# Designing an antibody Fv against a four helix bundle protein

The target is a four helix bundle protein from Candidatus Amesbacteria bacterium: MVNRYEDLEIYQISVEIAIEVYKLTKRFPKEETYGIVDQLKRAVTSIGANMAEGFGRFYYKDKLVFFYHSRGSLFEVQHFLEISYRIGYITEEEKTNLFSKLNNLSVKLNNFISSIGKQGT

The starting Fv, numbered sequentially along each chain: VH: QVQLQQPGAELVKPGASVKLSCKASGYTIADYPMNWVKQRPGQGLEWIGNVDLIIGLINYNEKFKNKATLTVDTSSSTAYMQLSSLTSDDSAFYYCVRMDLGILDYWGQGTLVTVSA VL: EIVMTQAAPSVPVTPGESVSISCRSSKSLVSSEGYNMLNWFLQRPGQSPQLLIYRGSNRFSGVPDRFSGSGSETAFTLRTSRVEAEDVGVYYCMQGLKVPITFGSGTKLELK

In silico complex, binder last:
Amino acid sequence: MVNRYEDLEIYQISVEIAIEVYKLTKRFPKEETYGIVDQLKRAVTSIGANMAEGFGRFYYKDKLVFFYHSRGSLFEVQHFLEISYRIGYITEEEKTNLFSKLNNLSVKLNNFISSIGKQGT
Amino acid sequence: QVQLQQPGAELVKPGASVKLSCKASGYTIADYPMNWVKQRPGQGLEWIGNVDLIIGLINYNEKFKNKATLTVDTSSSTAYMQLSSLTSDDSAFYYCVRMDLGILDYWGQGTLVTVSA
Amino acid sequence: EIVMTQAAPSVPVTPGESVSISCRSSKSLVSSEGYNMLNWFLQRPGQSPQLLIYRGSNRFSGVPDRFSGSGSETAFTLRTSRVEAEDVGVYYCMQGLKVPITFGSGTKLELK
């Protein structure tokens, strides 16, 4: 039984990914500070932030909305990482490593959403 | 008929622990989160926390996270709340309450805990 | 946490009169689906609380239709028409939106 959002496995994974993205973006060109770097940081931190908000919501359908937003932010991170690869800011290996972690998080997040959805009508 | 059965009273000494029971009947206890509420005599209501077996979560009011421990035994259809390190401030009625889709629909009759030397 | 305020600690009434009880929240109680997550309970003398109204305006099963709830976001009203002796007790509002769940201080309905 989980009694704090910090103890959710999906939350812990989201924080690990966010830290990796923050480290990765340090090598991006300075002109991207308010461009793709800002977009990546906003999206990747939103994954965990929405999990924390959903955890604190008492009503199941309200929980679902926030966990759906977390999933949407996960896809947004993948989008910006793909662009970052194609314009040469990250290597194929760096993209593949992060996508592996994001896909693993996506599976676990979808399982959690499914369990809430069985009760949320 | 949904019913939540609680013992009427518990007399306990300061510093001890007590484990309050709430026997559910008329429904499957695992399908509805169980909540606990404190009411000091003649005073208002305070939510302590709940156990949600459906999604595997326990929620505690921060005020009670070091005081109360919530569990559910599905085989006996009984929810429990253990109160530790009892003081006179813990003397109160304690209700168990079923939750259905975010509403507290059925209440137990409450257990009066009296902490007295 | 969301603070629930019931400004009137008691309301004296004559049997057969209509009465309104007010509740305010420190933050909006509107859920992501647009529901007002506000509930009303009655605690009769010597009894546990019982649910009257959920989600601002919905009567719970078995509650007489003389009870109605209204309001939205931060301001809510419970109304009862033609008050009966069995309506005596303390009325509590509760927010069911965010942990920790919080109650108003209660409004006692007393017969004159």

All structures and binding outcomes here are computed predictions, not measurements.

## The CDR loops

Step 1. Problem: The reference, our best design so far, has no reliable docking position and thus no assignable contacts. Might heavy-chain I58L in CDR-H2 weaken predicted binding?

Solution: Not weaker, just about equivalent. This change of branching leaves docking unresolved.

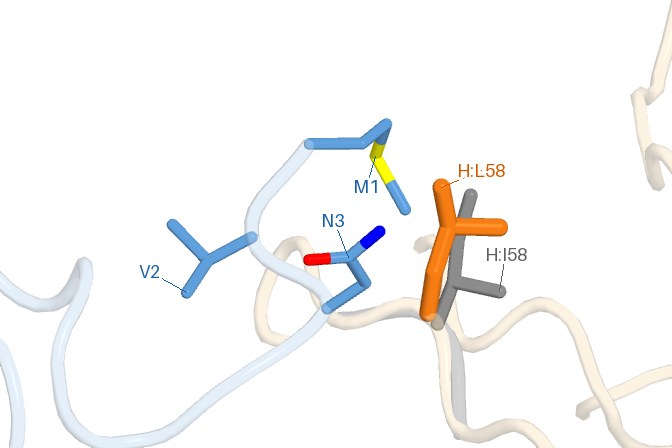
Heavy-chain I58L with target Met1, Val2 and Asn3 (old side chain gray, new orange, target blue). Each close-up shows one of several predicted models, with close polar atoms joined by dashes; a bond that most other predictions lack is treated as absent in the text.

Step 2. Problem: Does heavy-chain L57I/light-chain S32W, in CDR-H2 and CDR-L1, make a weaker predicted binder?

Solution: No, it is essentially unchanged, and placement stays uncertain.

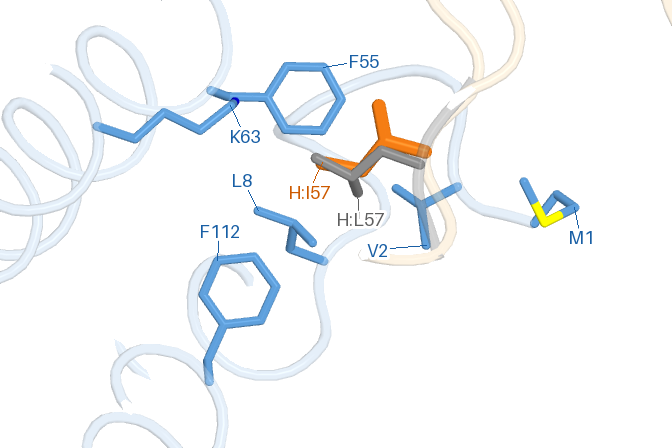
Heavy-chain L57I with target Val2, Phe55 and Phe112.

Step 3. Problem: Does heavy-chain N35P/L101Y, in CDR-H1 and CDR-H3, tighten or loosen the modelled complex?

Solution: Neither appreciably, and no dependable contacts emerge.

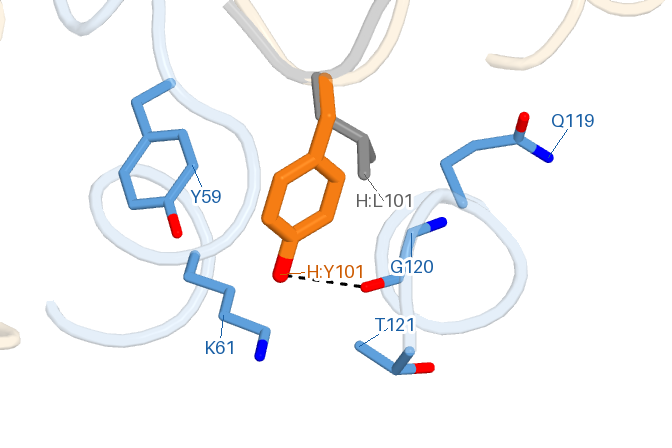
Heavy-chain L101Y with target Tyr59, Lys61 and Gln119.

Step 4. Problem: Might heavy-chain L57M, a more flexible hydrophobic side chain, weaken predicted binding?

Solution: It is about equivalent, with docking still unsettled.

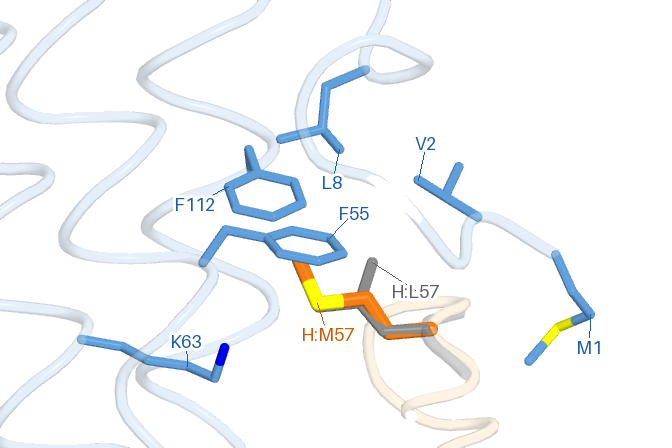
Heavy-chain L57M with target Val2, Phe55 and Phe112.

Step 5. Problem: Does heavy-chain N59D, adding negative charge to CDR-H2, make a weaker predicted binder?

Solution: No, much the same, again without a trustworthy placement.

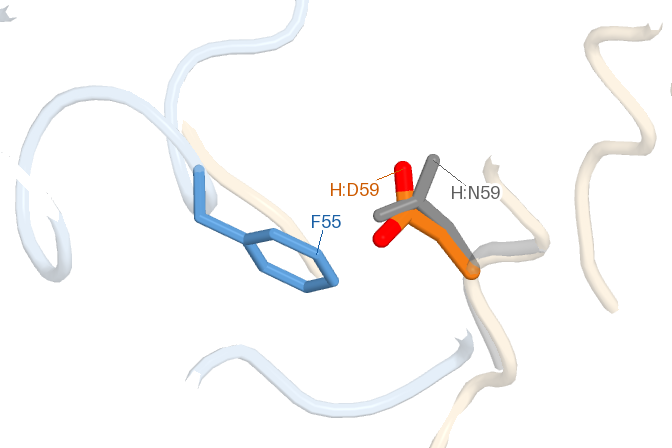
Heavy-chain N59D with target Phe55.

Step 6. Problem: Does light-chain L97F, in CDR-L3, tighten or loosen the modelled complex?

Solution: It tightens it and becomes the reference. A defined interface appears, with Phe97 resting against target Arg57 and bonding backbone to backbone with target Phe58. The flat ring probably suits arginine's broad, charged face.

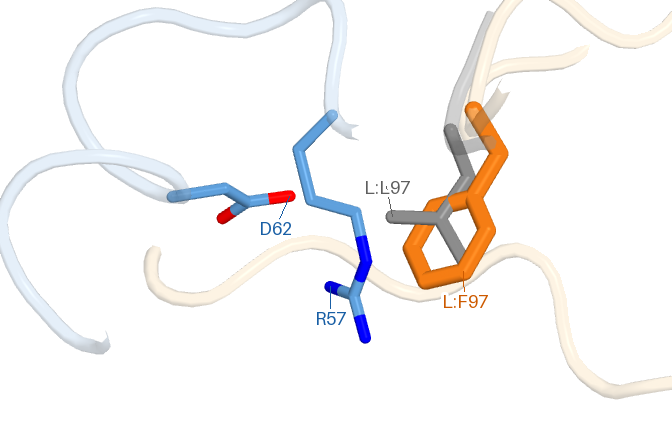
Light-chain L97F with target Arg57 and Asp62.

## CDR-H2 and CDR-L1

Step 7. Problem: Heavy-chain Leu57 now touches target Val2 and Phe55. Might L57M weaken predicted binding here?

Solution: It is stronger, in fact, and becomes the reference. Met57 contacts target Phe55 and Phe112, plausibly because its flexible chain fits against aromatic rings. A swap that shows nothing before docking is established can matter afterwards.

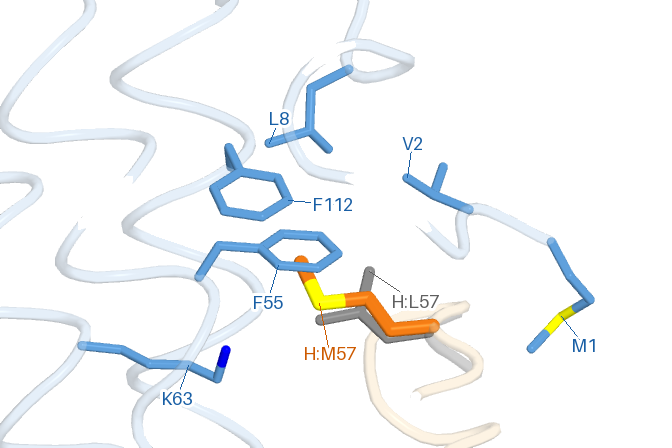
Heavy-chain L57M with target Val2, Phe55 and Phe112.

Step 8. Problem: Light-chain Ser32 hydrogen-bonds to target Asp62 through both backbone and side chain. Does S32Q make a weaker predicted binder?

Solution: Yes, much weaker. Gln32 reaches target Val65 and Phe66 but loses the side-chain bond. Heavy-chain Trp47 and Leu101 also leave target Phe58 and Tyr59, respectively. Glutamine is probably too long for serine's close fit.

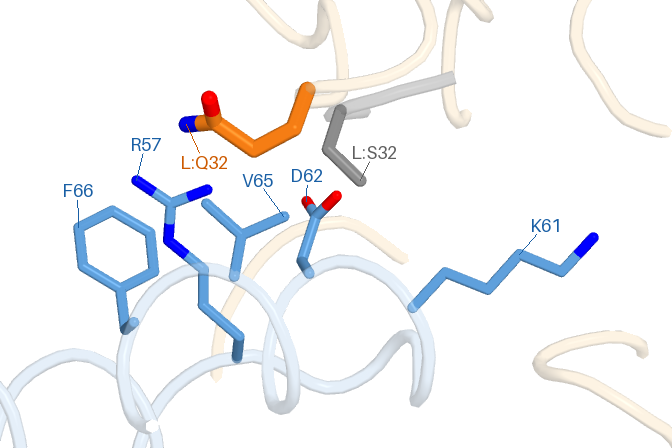
Light-chain S32Q with target Asp62, Val65 and Phe66.

Step 9. Problem: Heavy-chain Gly56 shares a backbone hydrogen bond with target Val2. Does G56N tighten or loosen the modelled complex?

Solution: Neither, so the reference stands. Asn56 gives up that bond and touches target Met1, perhaps an even trade.

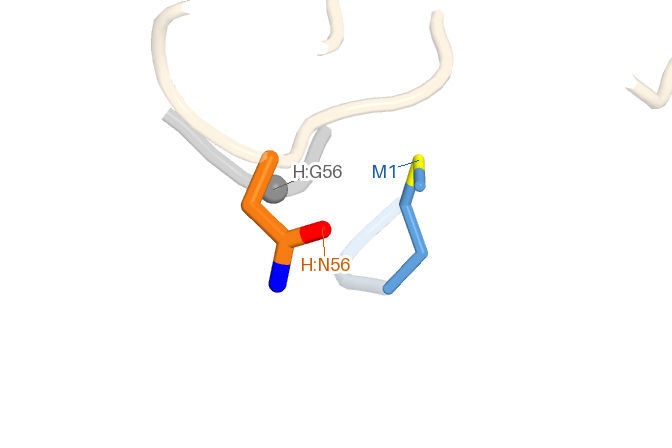
Heavy-chain G56N with target Met1.

Step 10. Problem: Heavy-chain Gly56 bonds to target Val2, and light-chain Met37 lies against target Tyr59. Might heavy-chain G56N/light-chain M37R weaken predicted binding?

Solution: Yes, it is weaker. Asn56 keeps its bond, and Arg37 adds a salt bridge to target Asp62. However, heavy-chain contacts rearrange: Trp47 leaves target Phe58, and Leu101 exchanges target Tyr59 and Tyr60 for Gln119. Since G56N alone is neutral, arginine is the likelier cause.

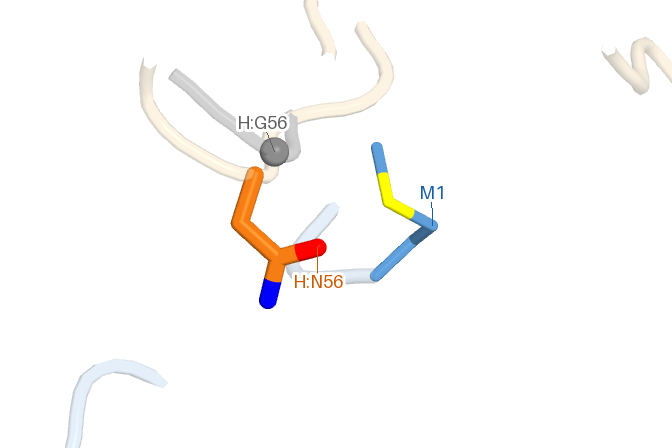
Heavy-chain G56N with target Met1.

Step 11. Problem: Light-chain Ser32 holds target Asp62, while Met37 meets target Tyr59. Does S32Q/M37R make a weaker predicted binder?

Solution: Yes, though less severely than S32Q alone. Gln32 touches only target Val65, while Arg37 pairs with target Asp62, perhaps partly compensating. The aromatic contacts lost in step 10 disappear again.

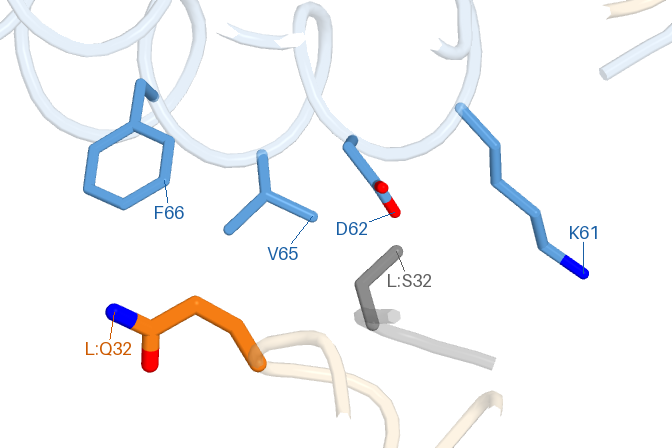
Light-chain S32Q with target Asp62, Val65 and Phe66.

## The target's Arg57–Tyr60 stretch and its surroundings

Step 12. Problem: Heavy-chain Ile58 contacts target Met1 and Val2, and light-chain Phe97 contacts target Arg57 and Phe58. Does heavy-chain I58L/light-chain F97K tighten or loosen the modelled complex?

Solution: It loosens it greatly, and reliable docking vanishes. Lysine might repel target Arg57, though this pair cannot isolate the cause.

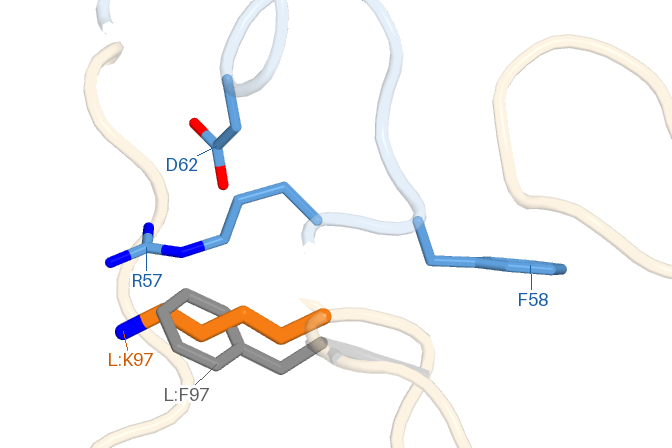
Light-chain F97K with target Arg57, Phe58 and Asp62.

Step 13. Problem: Heavy-chain Ile54 touches target Tyr60 and Gln119, and light-chain Lys98 in CDR-L3 touches target Arg57. Might heavy-chain I54K/light-chain K98Q weaken predicted binding?

Solution: No, it is stronger, and both carry forward. Lys54 hydrogen-bonds to target Gln119's backbone, while Gln98 only grazes the target. The new bond, the removal of a positive charge beside target Arg57, or both may help, although light-chain Lys27 now approaches that arginine.

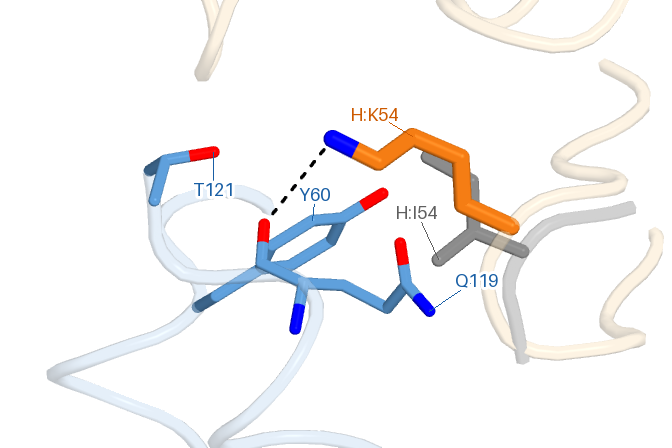
Heavy-chain I54K with target Tyr60 and Gln119.

Step 14. Problem: Heavy-chain Pro33 in CDR-H1 brushes target Tyr60. Light-chain Glu33 hydrogen-bonds to target Tyr59 and forms a salt bridge with target Lys61. Does heavy-chain P33T/light-chain E33M make a weaker predicted binder?

Solution: Yes, weaker. Thr33 has no lasting contact, Met33 keeps the packing but neither polar interaction, and heavy-chain Trp47 leaves target Phe58. Losing the carboxylate plausibly hurts, but either swap could contribute.

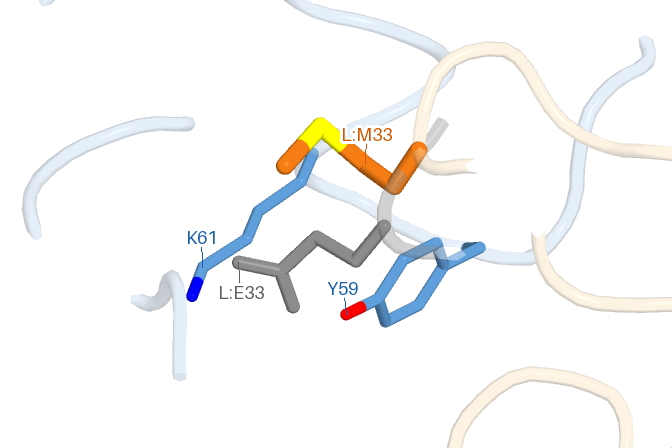
Light-chain E33M with target Tyr59 and Lys61.

Step 15. Problem: Light-chain Phe97 leans on target Arg57 and bonds to target Phe58's backbone. Does F97E tighten or loosen the modelled complex?

Solution: It loosens it sharply. Glu97 keeps the backbone bond and forms a salt bridge with target Arg57, but sits near the like-charged target Asp62. With leucine and lysine also appearing in poorer designs, this site seems to prefer a ring.

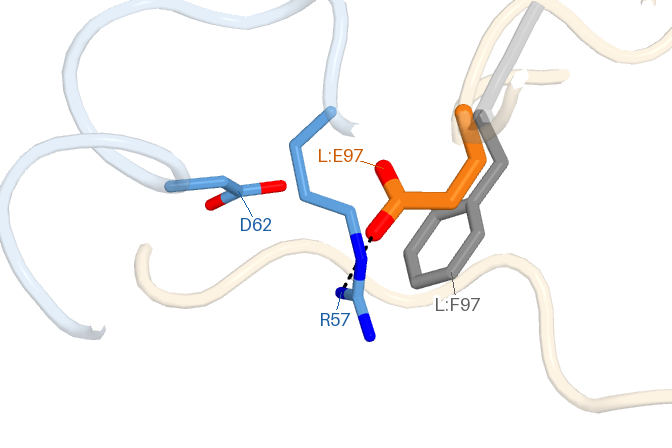
Light-chain F97E with target Arg57 and Asp62.

Step 16. Problem: Heavy-chain Leu101 lies against target Tyr59 and Tyr60, while light-chain Glu33 engages target Tyr59 and Lys61. Might heavy-chain L101D/light-chain E33D weaken predicted binding?

Solution: It is stronger, and becomes the reference. Asp101 still touches target Tyr59 and hydrogen-bonds to target Tyr60's backbone. Asp33 keeps its hydrogen bond but loses the salt bridge. Light-chain Ser31 also reaches target Tyr59, while heavy-chain Met57 leaves target Phe112. Short acids may fit this loop more closely, though neither swap is tested alone.

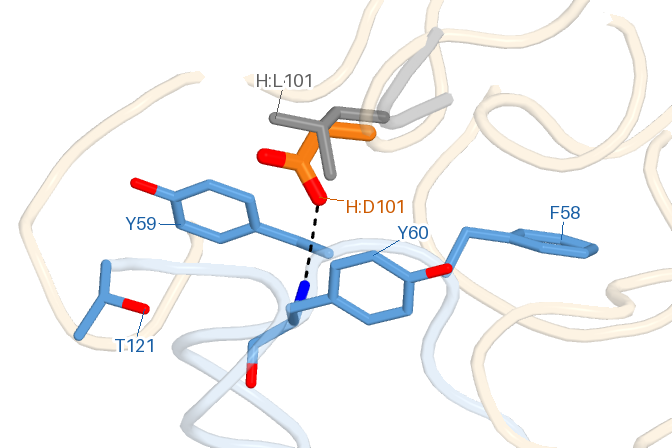
Heavy-chain L101D with target Phe58, Tyr59 and Tyr60.

Step 17. Problem: Heavy-chain Gly56 still bonds to target Val2. Does G56N make this reference a weaker predicted binder?

Solution: No, it is about unchanged, and glycine stays. Asn56 keeps the bond and touches target Met1. Heavy-chain Leu53 and Ile55 leave target Met1 and Gln119, respectively, possibly cancelling any gain.

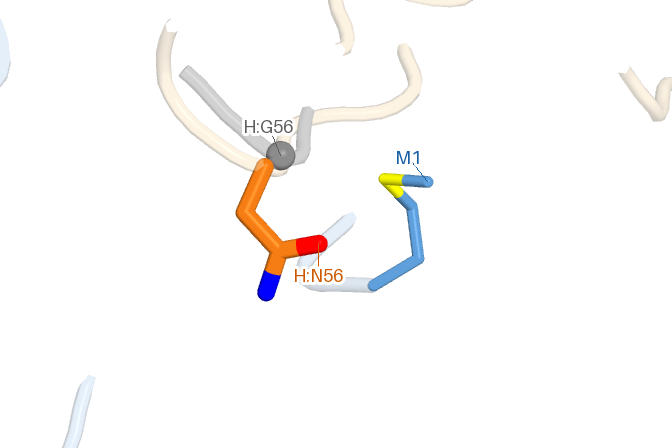
Heavy-chain G56N with target Met1.

## The whole interface

The best design comes from step 16 and carries heavy-chain I54K/L57M/L101D and light-chain E33D/L97F/K98Q. It is predicted to bind far better than the start, with moderate confidence in its interface.

Its sequence: VH: QVQLQQPGAELVKPGASVKLSCKASGYTIADYPMNWVKQRPGQGLEWIGNVDLKIGMINYNEKFKNKATLTVDTSSSTAYMQLSSLTSDDSAFYYCVRMDDGILDYWGQGTLVTVSA VL: EIVMTQAAPSVPVTPGESVSISCRSSKSLVSSDGYNMLNWFLQRPGQSPQLLIYRGSNRFSGVPDRFSGSGSETAFTLRTSRVEAEDVGVYYCMQGFQVPITFGSGTKLELK

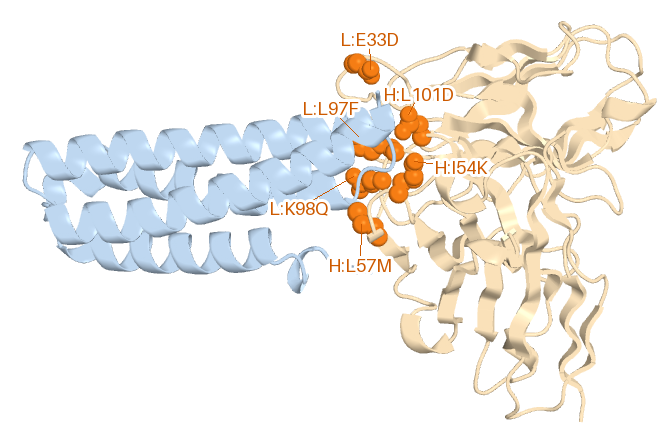
The final complex, with the target pale blue, the binder pale orange and changed side chains as orange spheres.

## What the target wants

The predictions favor a binder centered on the target's Arg57–Tyr59 loop. The clearest preference is phenylalanine at light-chain 97, against target Arg57. Hydrophobic heavy-chain Trp47 and Met99 and light-chain Val99 and Ile101 surround target Phe58.

Short polar side chains suit the neighboring surface: light-chain Ser32 for target Asp62, and aspartates at light-chain 33 and heavy-chain 101, favored as a pair, for target Tyr59 and Tyr60. In CDR-H2, the predictions favor Met57 against target Phe55, with backbone bonds holding target Val2. Heavy-chain Lys54, reaching target Gln119, is favored together with neutral light-chain Gln98.

They disfavor charge at light-chain 97, glutamine at light-chain 32 and probably arginine at light-chain 37. Every swap that adds its own salt bridge here belongs to a weaker predicted binder, so preserving the packing around the target's aromatic loop appears to matter more than pairing charges.